Q: The target is the Bro-N domain-containing protein from Helicobacter.

Target sequence: MQLQVFNHKDLGQVRVIGDNENPLFCLRDICEVLEIGNVSDVKNAINREFEGGVDLIYPIQDSLGRTQQATFITEPQLYFVLMRSDKPKAKPFRQWVVNEVLPSC

Starting minibinder: MSEKEIIEELEKLFKDFFEVIAKSEDDEITEEEEEKSKKIMDFFKENKVNKNKSLRIHILIAGAGFLALLNKLN

In silico complex, binder last:
């Protein structure tokens, strides 16, 4: 599996592995961007909605060069996490995902 | 446009949109916010960002940051 890091100048890094067709997103990195401190709550929500749950655990190196086991989520699981927001101002983003992204997959 | 140029323009458009969002007291989309979101959606369509794996991922991560902003305001 190939590790890629997506950098956003204001949001930091998200570690992504897998091939170009099936990216896997580091759950902790996504939660950092979302500013969610309780990663387990997000993991539990995914486990309730997805058969098989969140069980993609892969070794990655931390900033000290130590190998750590990290949880990764699929692109559909990422959509589930993001689409749960019911904020009215998130509607254009939710509509883009539903109308443009999902049909193109 | 190159992928780098597309990302740079998107970040500019997102910054403008986030600044308007951060100033608003309304829970509903204001007229100015709707205008700026339309510019972003038009740019997505013009550059077919939903079909480019790297651009789509960049936008999803930026979207996560946007949701974090909304949660802090309310």
């Amino acid at each position: 599996m190939q590790l890629q890091v997506f950098n956003h100048k204001d949001l930091g890094q998200v570690r992504v592995i897998g091939d170009n067709e099936n990216p896997l997103f580091c759950l902790r990195d996504i939660c950092e961007v979302l500013e969610i401190g309780n990663v387990s709550d997000v993991k539990n929500a995914i486990n309730r909605e997805f058969e098989g749950g969140v069980d993609l655990i892969y070794p990655i190196q931390d900033s000290l060069g130590r190998t750590q086991q990290a949880t990764f989520i699929t692109e559909p699981q990422l959509y589930f996490v993001l689409m749960r927001s019911d904020k009215p101002k998130a509607k254009p983003f939710r509509q883009w995902v539903v109308n443009e992204v999902l049909p193109s997959c | 446009m190159s992928e780098k140029e597309i990302i740079e323009e998107l970040e500019k458009l997102f910054k403008d949109f986030f600044e308007v969002i951060a100033k608003s007291e309304d829970d509903e989309i204001t007229e100015e916010e709707e205008e700026k979101s339309k510019k972003i959606m038009d740019f997505f369509k013009e550059n077919k960002v939903n079909k480019n794996k790297s651009l789509r991922i960049h936008i999803l991560i930026a979207g996560a940051g946007f949701l974090a902003l909304l949660n802090k305001l309310n």

A: Every structure and binding effect here is a computer prediction, not a measurement.

Q: In the binder's third helix, L60 rests against target L78, Y79, L82 and F93. What does L60H do?

A: It is predicted to impair binding greatly, and no reliable complex emerges. In this sequence, a polar ring probably cannot replace leucine's hydrophobic contacts. The starting design remains the parent sequence.

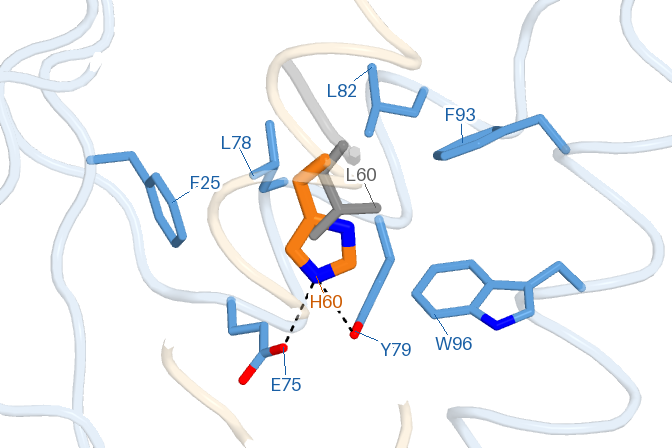
L60H beside target L78, Y79, L82 and F93, with the old side chain gray, the new one orange and target residues blue. These views use one predicted model apiece and draw its polar contacts as dashes; the text follows the consensus of the predictions, so the two can differ.

Q: What about K53F+G63L+F66M+L67M, all in helix 3? K53 hydrogen-bonds to the target's N20 backbone and touches E21 and P23. G63 grazes target F93, F66 meets K89 and A90, and L67 meets L34, L82 and S85.

A: Together they are predicted to improve binding, and this becomes the parent sequence. F53 lies against target F6, N20 and P23, L63 against F93, M66 against A90 and F93, and M67 against S85. Binder H58 and I61 gain contact with target H8, while binder L60 loses L82 and F93. Better cover for the target's aromatic rings may explain the gain, though no single change can be credited.

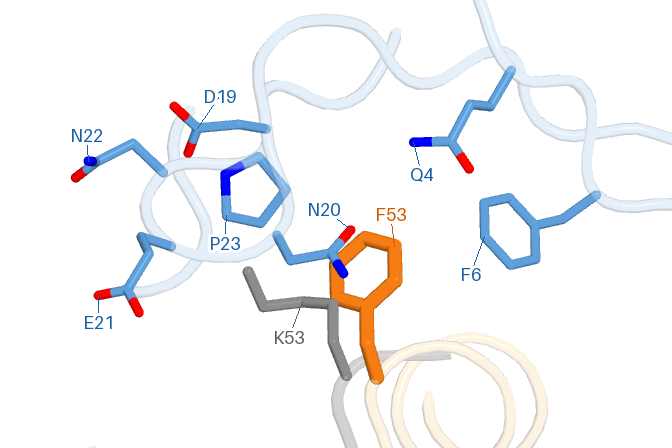
K53F with target F6, N20, E21 and P23.

Q: Binder I57, in the same helix, touches target F6 and F25. How does I57F fare?

A: A large impairment of binding is predicted, with no dependable bound arrangement. The rigid ring may be too bulky for the space beside those phenylalanines.

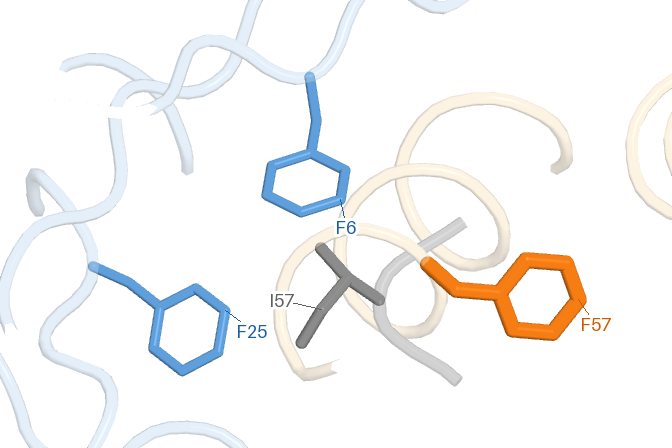
I57F laid onto the parent sequence's pose, near target F6 and F25.

Q: Farther along, binder A68 sits against target L34 and E35. And A68F?

A: This is predicted to impair binding severely. The binder cannot be placed with confidence, which suggests that the helix runs too close to the target here to admit a ring.

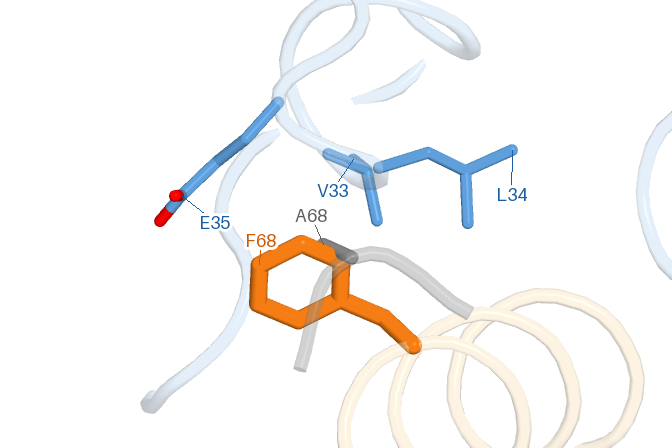
A68F beside target V33, L34 and E35.

Q: Take F14D+D26E+F53M+R56L. F14 in helix 1 touches target F93, and loop residue D26 makes a backbone hydrogen bond to K89. In helix 3, F53 meets target F6, N20 and P23, and R56 forms a salt bridge with E75.

A: The combination is predicted to impair binding sharply and yields no trustworthy structure. Losing aromatic packing and a salt bridge could both hurt, but their effects cannot be separated.

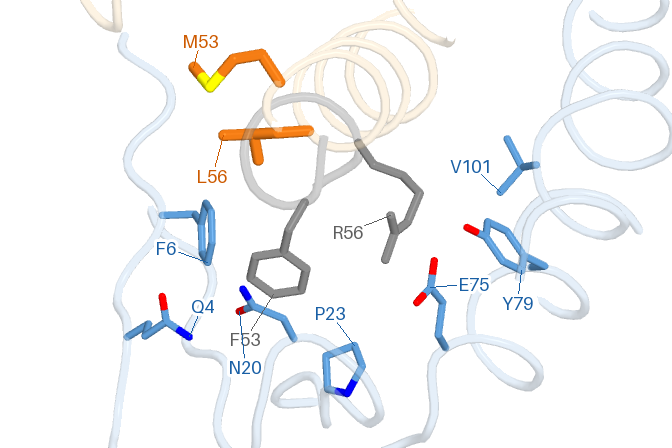
F53M+R56L laid onto the parent sequence's pose, near target F6, N20, P23 and E75.

Q: Binder L63 leans on target F93 from helix 3. What happens with L63V?

A: Binding is predicted to be greatly impaired, leaving the binder's position uncertain. Valine is shorter and less suited to helices, so it probably fails to fill the space that leucine reaches.

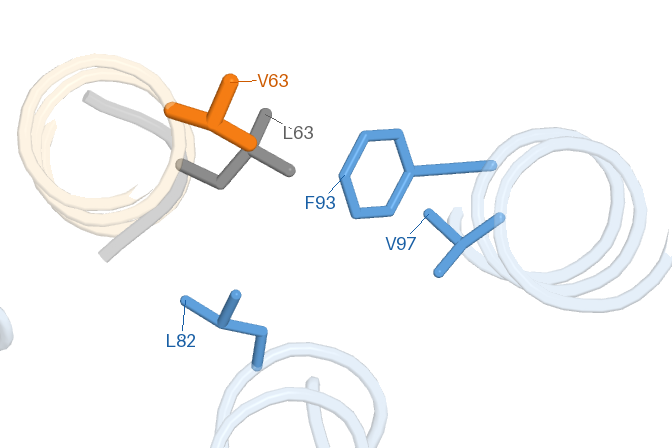
L63V with target L82, F93 and V97.

Q: In the current parent sequence, L60 touches target L78 and Y79. What does L60H do here?

A: Here it is predicted to improve binding, and it is kept. H60 nestles among target F25, E75, L78 and Y79 and hydrogen-bonds to E75 and Y79, while binder N50 picks up target C105. Leucine had already lost L82 and F93 after the helix 3 changes, so the position plausibly now sits where histidine can satisfy its polar atoms. The same change can have opposite effects in different surroundings.

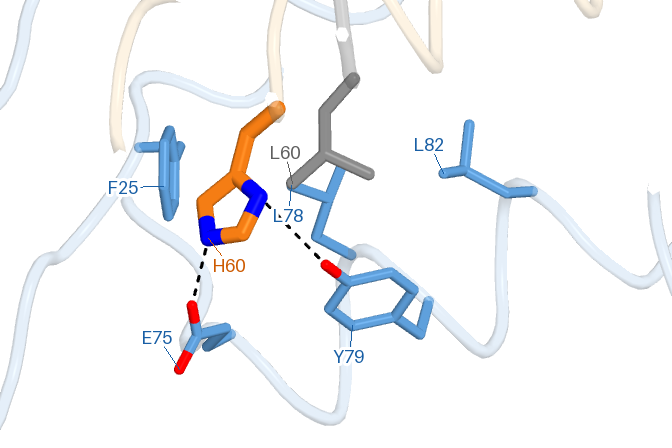
L60H among target F25, E75, L78 and Y79.

Q: How about F18L+S54K? F18 in helix 1 has no consistent target contact, and S54 in helix 3 only brushes target F6.

A: The pair is predicted to improve binding and joins the parent sequence. L18 still lacks a steady partner, but K54 lies against target F6, probably using the hydrocarbon part of its long side chain. Binder F44, N50 and M67 gain target V101, N20 and R94 respectively, while binder F14 loses W96 and N50 loses C105. Either change could be responsible.

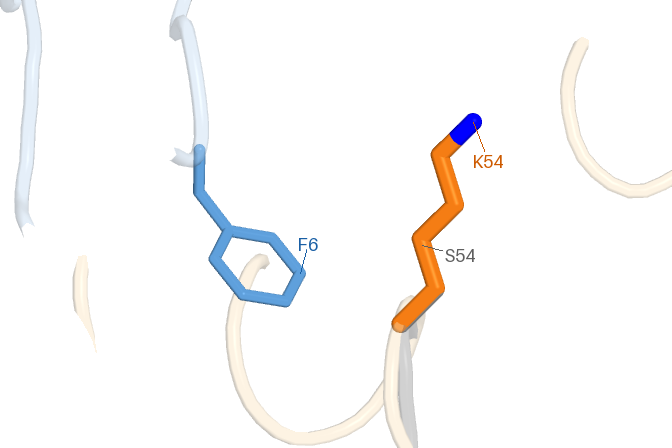
S54K beside target F6.

Q: In helix 3, M66 touches target F93 and A68 touches target L34. What comes of M66K+A68S?

A: This variant is predicted to impair binding heavily. Both contacts survive, and S68 even hydrogen-bonds to the backbone of target V33 and L34. With other contacts both gained and lost, there is no clear explanation. Stripping water from charged or polar groups beside hydrophobic residues may cost more than the new bonds repay.

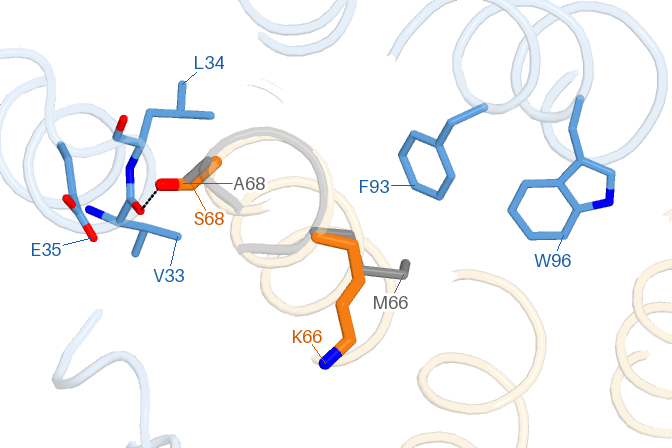
M66K+A68S with target V33, L34 and F93.

Q: And I57L+K72S, in the same helix? I57 contacts target F6, V16 and F25, and K72 has a salt bridge to target E35.

A: Strongly impaired binding is predicted, without a credible complex. Leucine's different branching may fit poorly, the lost charge pair may matter, or both.

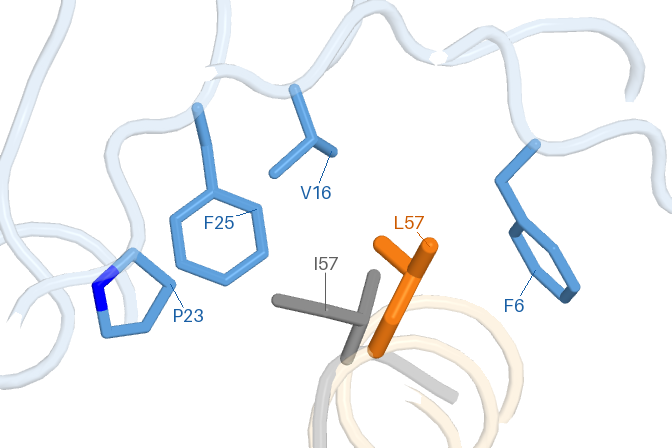
I57L near target F6, V16, P23 and F25.

Q: E11 in helix 1 hydrogen-bonds to target H8, and D27 in the following loop touches target K91. What does E11D+D27E do?

A: It is predicted to improve binding, and both changes carry forward. D11 now only skims target H8, and E27 rests on target P88. Both changes preserve charge and alter reach, but the contacts do not explain the gain.

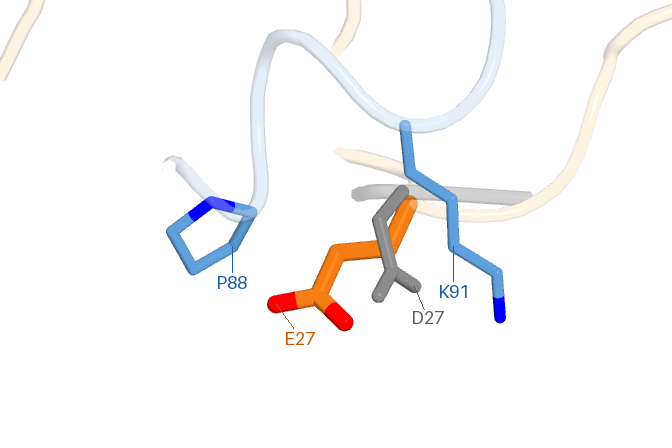
D27E with target P88 and K91.

Q: In that loop, binder S24 makes a backbone hydrogen bond to target K89. What about S24E?

A: It is predicted to impair binding greatly. E24 holds no lasting target contact, although a glutamate might seem a natural partner for lysine. The small serine may support a loop shape that the backbone bond needs.

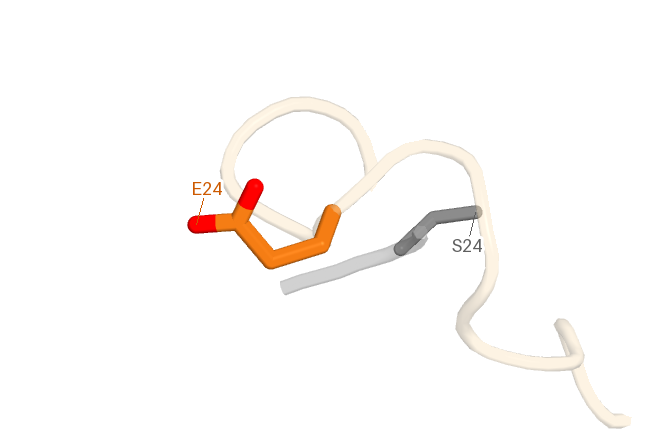
S24E with the old binder laid onto the new pose and no target residue close enough to draw.

Q: Binder F14, in helix 1, now has only a glancing contact with target W96. How does F14W turn out?

A: The prediction is that binding is severely impaired. W14 touches target H8, D10 and L11 and hydrogen-bonds to D10. These belong to a different patch, so the larger ring may shift how the binder sits. Added contacts need not mean a better fit.

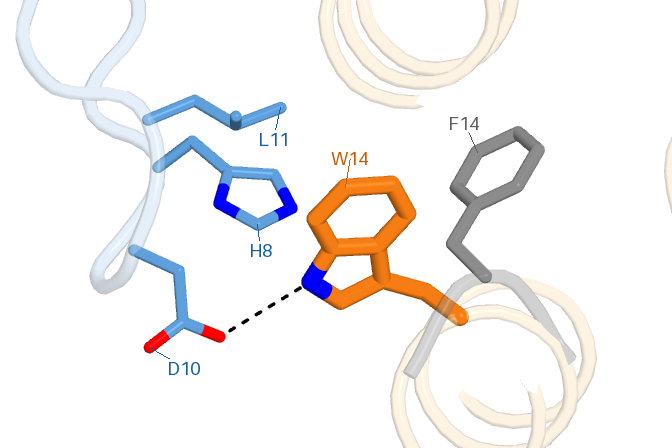
F14W near target H8, D10 and L11, with the old binder laid onto the new pose.

Q: Consider F53W+A62K in helix 3. F53 lies against target Q4, F6, D19 and N20, and A62 just reaches target L11.

A: These changes are predicted to impair binding by a wide margin, and no reliable placement results. Tryptophan could crowd its site, or lysine could be too long and polar beside target L11.

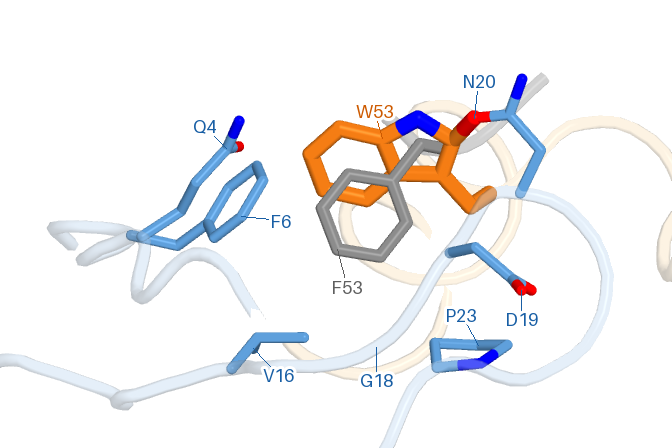
F53W among target Q4, F6, D19 and N20.

Q: What if A62V alone alters that light contact with target L11?

A: That too is predicted to impair binding greatly. V62 only grazes target H8 and L11. Elsewhere, binder F17, I21 and A22 lose target W96, F93 and K89 respectively, while binder D11, F14 and S24 gain H8, L11 and K89. The branched side chain may disturb how the binder's helices fit together, displacing helix 1.

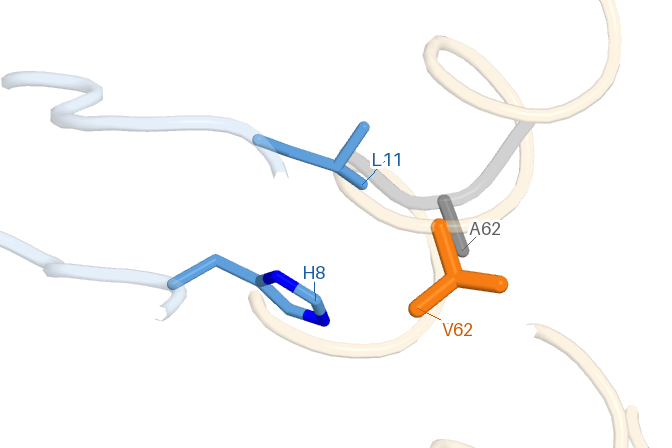
A62V beside target H8 and L11.

Q: What about F53W+I61T+G65R+M66Q, along helix 3? F53 meets target Q4, F6, D19 and N20, and I61 meets H8, L11 and V14. G65 brushes target L11 and V33, and M66 touches F93.

A: This set is predicted to impair binding drastically, with no convincing bound structure. It makes hydrophobic contacts more polar and adds bulk at possibly tight sites, any of which could be the cause.

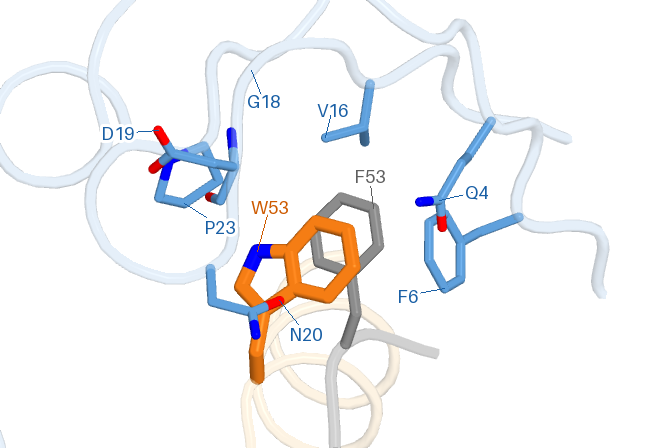
F53W with target Q4, F6, D19 and N20.

Q: Which design is best overall?

A: The parent sequence carrying E11D+F18L+D27E+K53F+S54K+L60H+G63L+F66M+L67M. These changes are predicted to improve binding greatly over the start, and the interface is modelled with confidence.

Final sequence: MSEKEIIEELDKLFKDFLEVIAKSEDEEITEEEEEKSKKIMDFFKENKVNKNFKLRIHIHIALAGMMALLNKLN

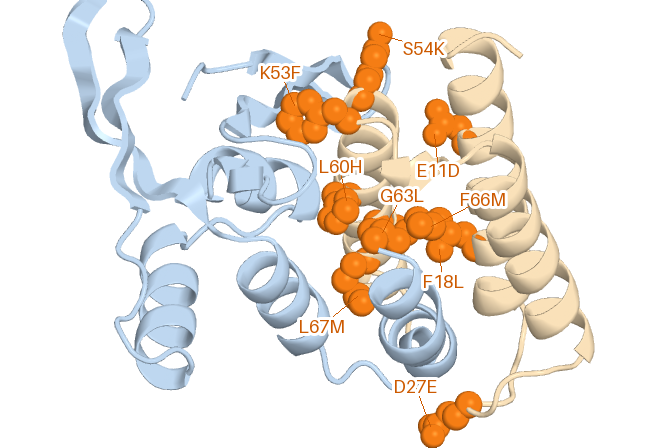
The final complex, with the target pale blue, the binder pale orange and side chains that differ from the start as orange spheres.

Q: What does this target want from a binder?

A: The predictions favor a mostly hydrophobic face on helix 3 with closely fitted side chains. Binder F53, I57 and I61 cover the target's strand surface around F6, V14 and F25, while L63, M66, M67 and L70 gather around target F93. Binder F17, I40 and M41, from the other helices, cover target W96.

Polar groups are favored where they have partners. Binder H60 bonds to target E75 and Y79, though it helps only in the reworked helix 3. Binder R56 and K72 pair with target E75 and E35, and the backbone at A22 and S24 holds target K89.

The predictions also favor keeping binder positions 24, 62 and 68 small. Single changes argue against phenylalanine at 57 or 68, valine at 62 or 63, tryptophan at 14 and glutamate at 24. Tryptophan at 53 and polar residues at 61 or 66 look unfavorable too, but that evidence comes only from combined changes.